# A two-helix minibinder against an NTF2 family protein

The target is a nuclear transport factor 2 (NTF2) family protein from an uncultured Aquimarina species, and the sequence used here may be a single domain of it. The site is a surface of β-strands and bordering loops, where the starting 64-residue minibinder rests its two helices.

Target sequence: MLTKETIENFISSVEKEPHDKVIEKFYADDASIQENQNKPRVGKENLIKNEQGMLSKASSVNSKCIRPFFQIENKVIIKWKFRFEWKDNTVTEIEELAYQEWEGNKIKREQFFYDPKQFIPKKRIE

Starting binder: EEEYKTPAERAYAEALRELFELFDKIRKRLEEGEEYGAGELSEEELREFLRQVMEIIERLRRSQ

Every structure below is computed, as is every gain, loss or lack of change; none is measured. Each design makes replacements in the running best, initially the starting binder, and is compared with it.

## The helices across the target's strands

What happens when Arg61 goes to Thr, late in binder helix 2? Predicted affinity decreases sharply. Arg61 sits near target Arg109, so removing a positive charge might seem helpful, yet the variant cannot be placed reliably on the target. The contacts do not explain the loss, and Arg61 stays.

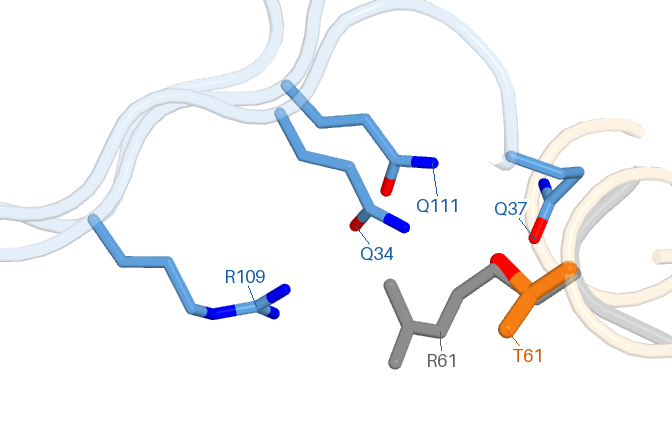
Arg61 to Thr, overlaid on the earlier pose near target Gln37 and Arg109, with the old side chain gray, the new one orange and target residues blue. Dashes in these pictures mark polar contacts in a single prediction; only those that persist from model to model count as bonds in the text.

How does Arg27 to Phe, in helix 1, fare? It gives a poorer predicted binder. The arginine only grazes target Ile66 and Arg67, whereas the phenylalanine meets target Tyr99, Arg109 and Phe113 in a different binding pose. The exposed ring may encourage this rearrangement, which is not kept.

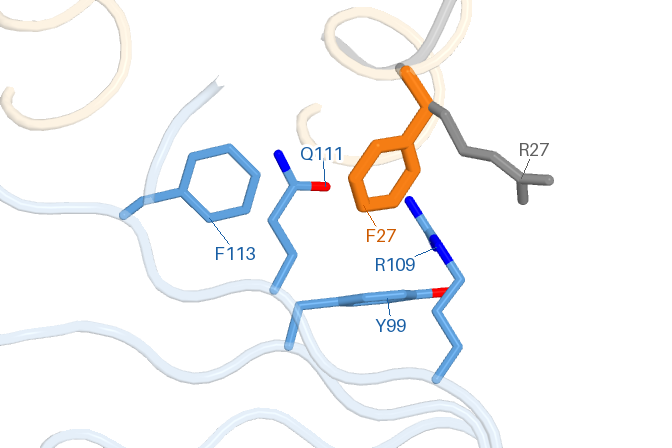
Arg27 to Phe, with the old binder overlaid on the new pose near target Tyr99, Arg109 and Phe113.

What follows from Ile57 to Val, in helix 2? The modelled interaction gets much weaker. Ile57 lies against target Tyr99 and Phe113, and with valine no dependable pose emerges. Valine is just one carbon smaller, suggesting that the fit against these rings needs isoleucine's reach. Ile57 remains.

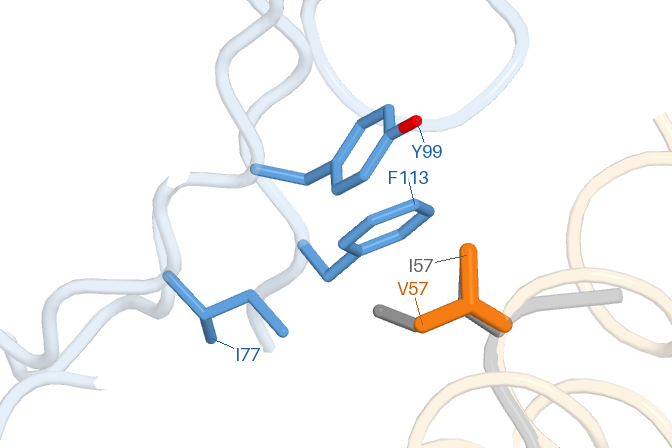
Ile57 to Val, overlaid on the earlier pose beside target Ile77, Tyr99 and Phe113.

What about Phe20 to Glu in helix 1, with Gln64 to Arg at the binder's C-terminus? This is a far poorer predicted binder, and its placement is uncertain. Before the replacements, Phe20 covers target Lys79, Glu95, Glu96, Leu97 and Tyr114, while Gln64 touches target Gln37. A new negative charge near the target's glutamates may be unfavorable, but the two effects cannot be separated. The starting binder remains the running best.

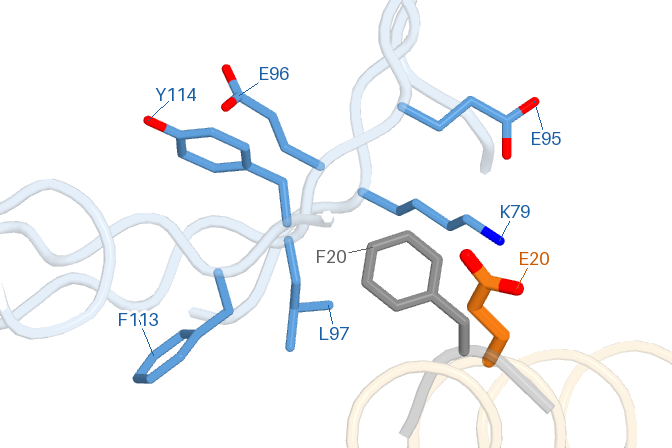
Phe20 to Glu beside target Lys79, Glu95, Glu96 and Leu97.

## Around target Phe70, Ile72 and Tyr99

How does the binder take Ile26 to Ala in helix 1, Gly39 to Ser in the connecting loop and Met54 to Asp in helix 2? Predicted affinity increases. Ala26 keeps isoleucine's contact with target Phe70 but no longer reaches target Pro68, and position 39 has no lasting contact either way. Asp54 trades methionine's nonpolar contact with target Tyr99 for a hydrogen bond, a natural pairing of carboxylate and hydroxyl.

Elsewhere, binder Arg47 gains a salt bridge to target Glu73, and binder Arg61 is no longer close to target Arg109, although binder Leu60 loses its backbone hydrogen bond to target Gln37. No single replacement can take the credit, and all three enter the running best.

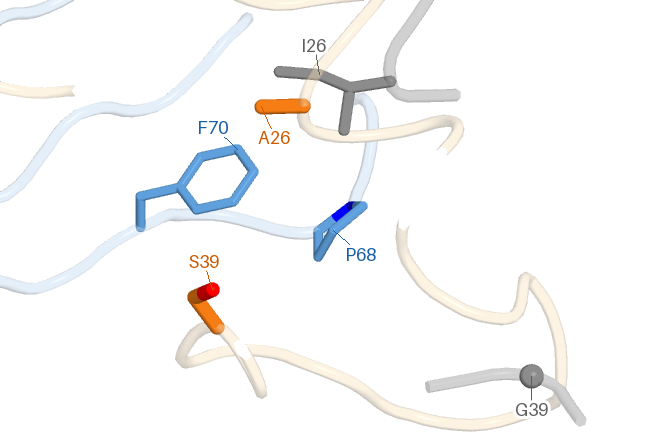
Ile26 to Ala and Gly39 to Ser, shown with target Pro68 and Phe70.

What does Leu50 to Phe do in helix 2? The modelled interaction gets stronger. Leucine touches target Ile72, Lys75 and Tyr99; phenylalanine keeps these and adds target Phe70, Gln71 and Ile77. The broad ring probably covers this largely nonpolar patch more fully, and it is carried forward.

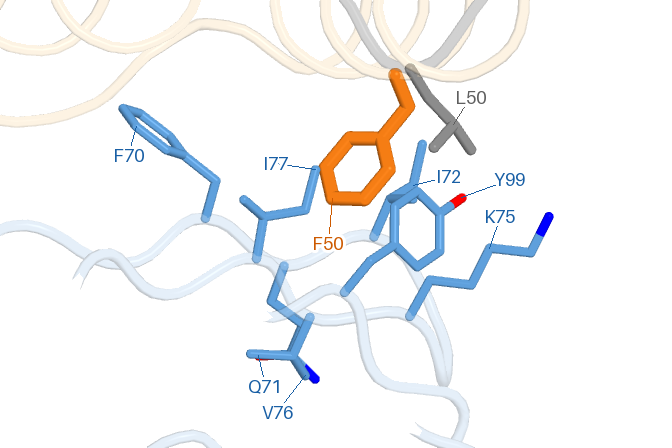
Leu50 to Phe among target Phe70, Ile72, Ile77 and Tyr99.

What if Arg47 goes to Lys and Phe50 to Leu, both in helix 2? Predicted affinity decreases. Lys47 fails to hold arginine's contact with target Ile72, despite having the same charge. Leu50 gives up target Phe70, Gln71 and Ile77, and binder Leu46 also leaves target Phe70. Thinner coverage of the patch may be responsible, and neither replacement is kept.

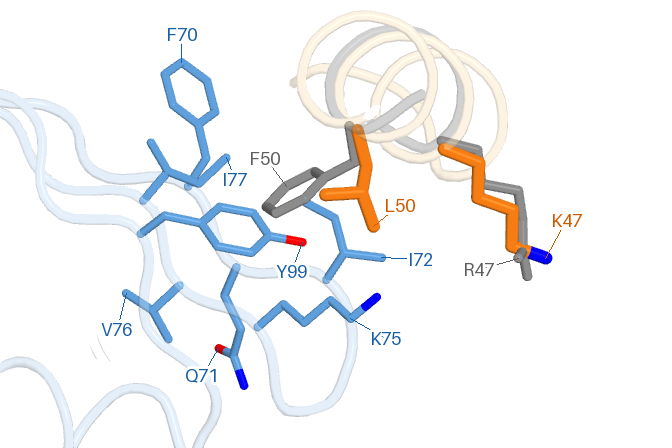
Phe50 to Leu and Arg47 to Lys near target Phe70, Ile72 and Tyr99.

## The middle of the interface

How do Phe23 to Trp in helix 1 and Gln64 to Leu at the C-terminus perform together? The modelled interaction is essentially unchanged. Trp23 retains target Phe70, Lys79 and Leu97, loses Ile77, and extends to the target's Ile66, Arg67 and Pro68. Leu64 touches target Gln37, as glutamine does.

Meanwhile, binder Asp24 loses its salt bridge to target Lys79, and binder Arg27 loses both its contact with target Ile66 and its hydrogen bond to the backbone of target Arg67. The larger ring's gains may be cancelled by these losses. The running best stands.

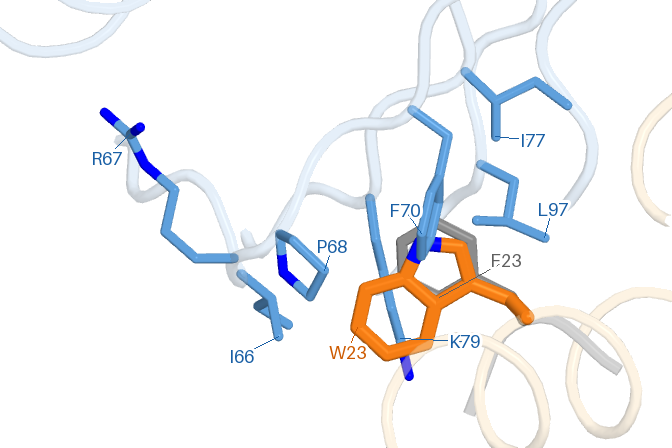
Phe23 to Trp among target Ile66, Pro68, Phe70, Lys79 and Leu97.

What comes of Leu19 to Gln and Phe20 to Tyr in helix 1, plus Asp54 to Ser in helix 2? The result is a poorer predicted binder. Gln19 keeps target Phe113 but loses Leu97. Tyr20 hydrogen-bonds to the target backbone at Glu95, Leu97 and Phe113, while giving up nonpolar contact with target Phe113 and Tyr114. Ser54 preserves the hydrogen bond to target Tyr99, but binder Leu60 leaves target Phe113. The added polar bonds may not repay the lost hydrophobic contact, and the set is dropped.

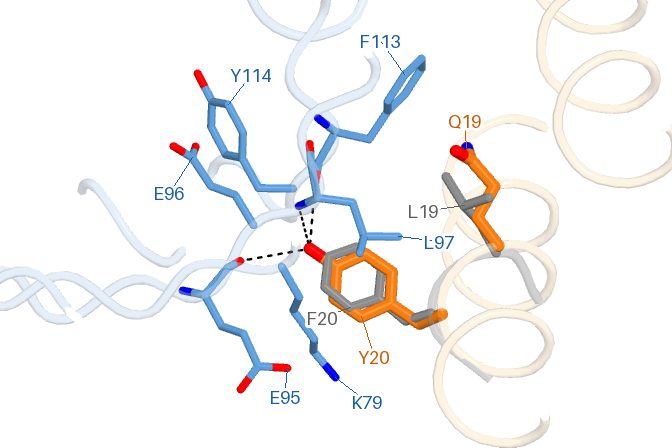
Phe20 to Tyr and Leu19 to Gln near target Glu95, Leu97, Phe113 and Tyr114.

What is the effect of Phe49 to Ile, in helix 2? The modelled interaction gets weaker. Phe49 rests against target Phe70 and Ile77, whereas isoleucine makes no persistent target contact. Being hydrophobic seems insufficient here without the ring's reach, so Phe49 stays.

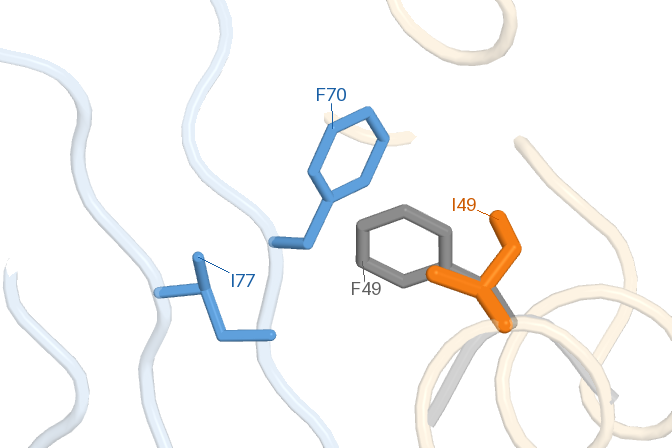
Phe49 to Ile beside target Phe70 and Ile77.

What happens with Asp24 to Pro in helix 1 and Glu40 to Leu in the loop? Predicted affinity decreases greatly. The salt bridge from Asp24 to target Lys79 disappears, as does the faint contact between Glu40 and target Lys4, and binder Arg27 leaves target Ile66. Proline lacks a backbone NH and may also distort the helix, though its effect is not isolated. Both replacements are discarded.

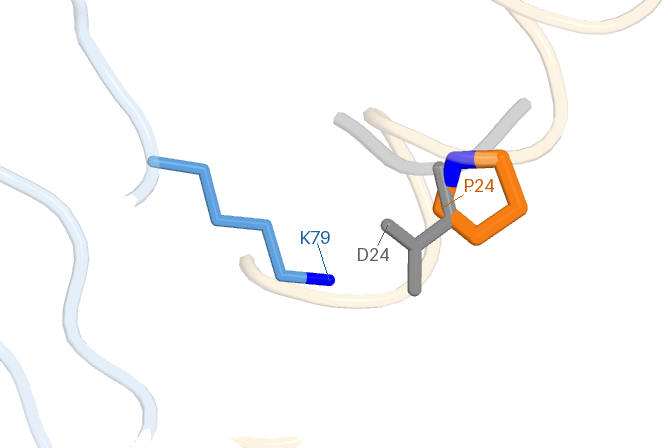
Asp24 to Pro beside target Lys79.

How does Phe50 to Ile in helix 2 fare alongside Gln64 to Leu? It makes a much poorer predicted binder. Ile50 holds target Ile72 and Ile77 but loses Phe70, Gln71, Lys75 and Tyr99, while Leu64 still touches target Gln37. Since Leu64 also appears in the neutral Trp23 design, suspicion falls on isoleucine, whose branch near the backbone may fit poorly here. The running best is unchanged.

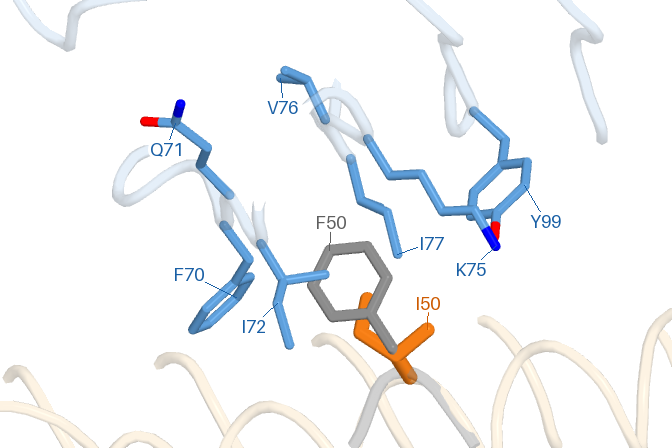
Phe50 to Ile among target Phe70, Ile72, Ile77 and Tyr99.

## The flanking loops and the strands between them

What do Leu16 to Ala and Leu30 to Tyr, both in helix 1, bring? The design is a better predicted binder. Ala16 keeps target Tyr114 but lets go of Phe113 and Asp115, and position 30 shifts from target Phe70 to Pro68, a good partner for an aromatic ring.

Binder Tyr4 now hydrogen-bonds to target Asp115 and lies against target Lys117. In exchange, binder Tyr12 loses its hydrogen bond to target Asn36, binder Leu19 leaves target Leu97, and binder Phe20 leaves target Phe113. The small alanine may let the N-terminus settle closer, but the gain belongs to the pair, which joins the running best.

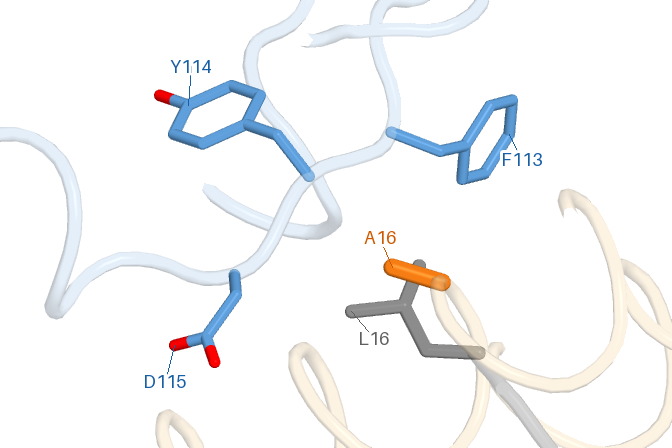
Leu16 to Ala beside target Phe113, Tyr114 and Asp115.

What if Ala16 goes to Tyr in helix 1, with Phe49 to Ala and Phe50 to Leu in helix 2? The modelled interaction gets far weaker, and no trustworthy pose is found. The replacements put a bulky ring where alanine meets target Tyr114 and remove both helix 2 rings that cover target Phe70 and Ile77. Crowding and lost coverage are both plausible causes. None of the three is kept.

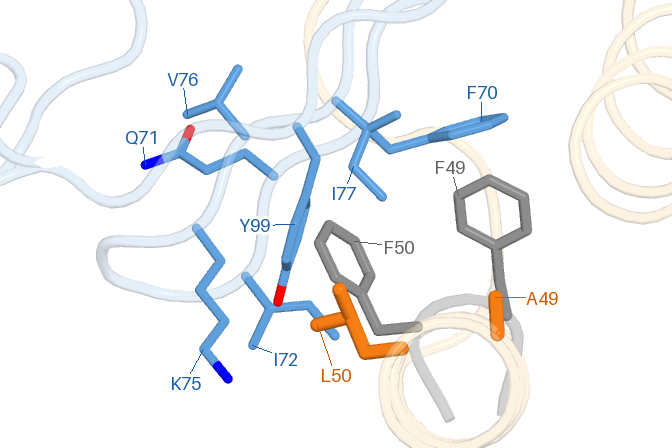
Phe50 to Leu and Phe49 to Ala near target Phe70, Ile72 and Ile77.

What does Phe50 to Leu do by itself in this running best? Predicted affinity stays about level. Leucine retains only target Ile72 and Tyr99, and binder Phe20 loses target Lys79, but binder Leu46 gains target Ile72, perhaps compensating. Phenylalanine's earlier advantage thus seems to depend on the rest of the binder, and Leu50 alone is unlikely to explain the preceding loss. Phe50 is retained.

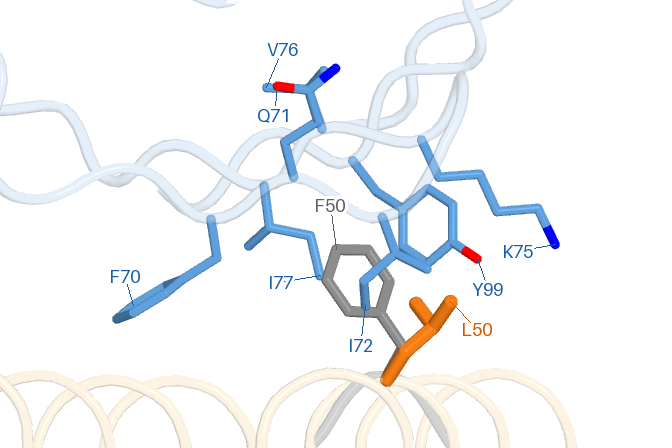
Phe50 to Leu among target Phe70, Ile72, Ile77 and Tyr99.

How about Ala13 to His with Phe20 to Asn, both in helix 1? The pair is neither a better nor a poorer predicted binder. His13 adds a hydrogen bond to alanine's contact with target Asp115, though binder Tyr4 no longer rests against that residue. Asn20 swaps the ring's contact with target Lys79, Glu95, Glu96 and Leu97 for a hydrogen bond to Lys79. The polar gains may offset the lost surface, so a ring at position 20 appears dispensable in this setting. The running best stays as it is.

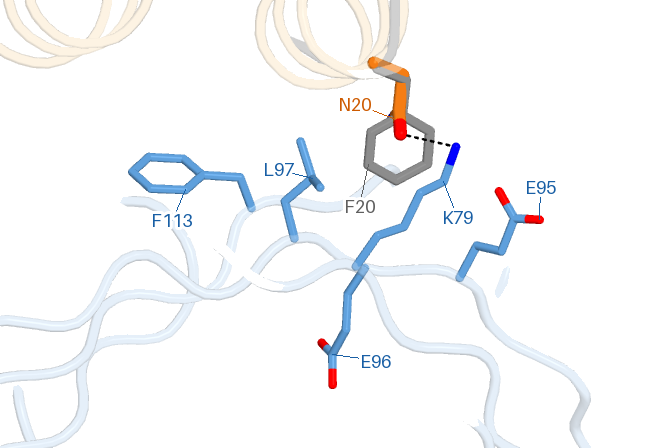
Phe20 to Asn beside target Lys79, Glu95, Glu96 and Leu97.

What results from Ala16 to Leu with Arg27 to Phe, both in helix 1? Predicted affinity decreases steeply. Leu16 regains target Phe113 and Asp115, but binder Tyr4 no longer rests against Asp115, and binder Glu9 leaves target Pro116. Phe27 touches target Arg67 and Pro68, but loses target Ile66 and cannot donate arginine's hydrogen bond to the Arg67 backbone. Both replacements may contribute, and a new salt bridge from binder Asp54 to target Lys75 does not make up the loss. Neither is kept.

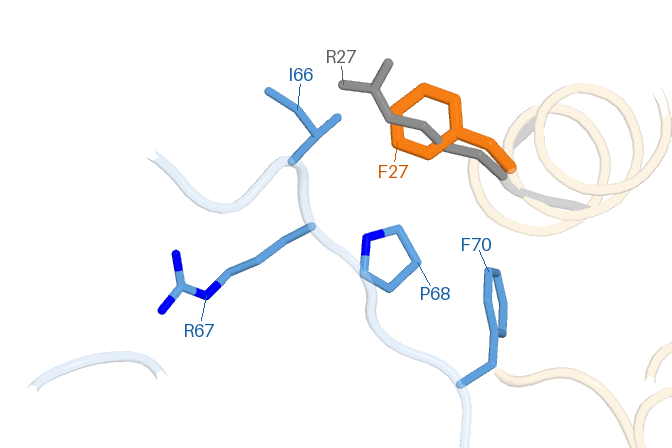
Arg27 to Phe beside target Ile66, Arg67 and Pro68.

## The whole interface

The overall best design carries Leu16 to Ala, Ile26 to Ala, Leu30 to Tyr, Gly39 to Ser, Leu50 to Phe and Met54 to Asp. It is a far better predicted binder than the start, and its interface is modelled with confidence.

Final binder: EEEYKTPAERAYAEAARELFELFDKARKRYEEGEEYGASELSEEELREFFRQVDEIIERLRRSQ

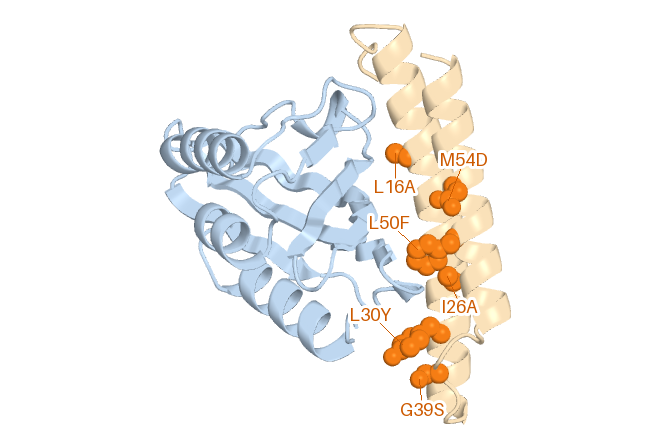
The final complex, with the target pale blue, the binder pale orange and side chains that differ from the start as orange spheres.

The predictions favor a hydrophobic center with good reach: binder Phe23 and Phe49 over target Phe70 and Ile77, and binder Ile57 against target Tyr99 and Phe113. Binder position 50 suits phenylalanine, with leucine comparable in the final setting. Position 20 takes phenylalanine, or asparagine when paired with His13.

Around this center, they favor polar partners: binder Asp24 for target Lys79, binder Arg27 for the backbone of target Arg67, binder Arg47 for target Glu73, and binder Asp54 for target Tyr99. Small side chains at binder positions 16 and 26 and tyrosine at 30 also do well, though each arrives in combination.

The predictions disfavor shortening binder Ile57, removing the ring at 49, or placing phenylalanine at 27 or threonine at 61. With less certainty, since other replacements accompany them, they also argue against a bulky side chain at binder position 16, glutamate at 20, proline at 24 and isoleucine at 50.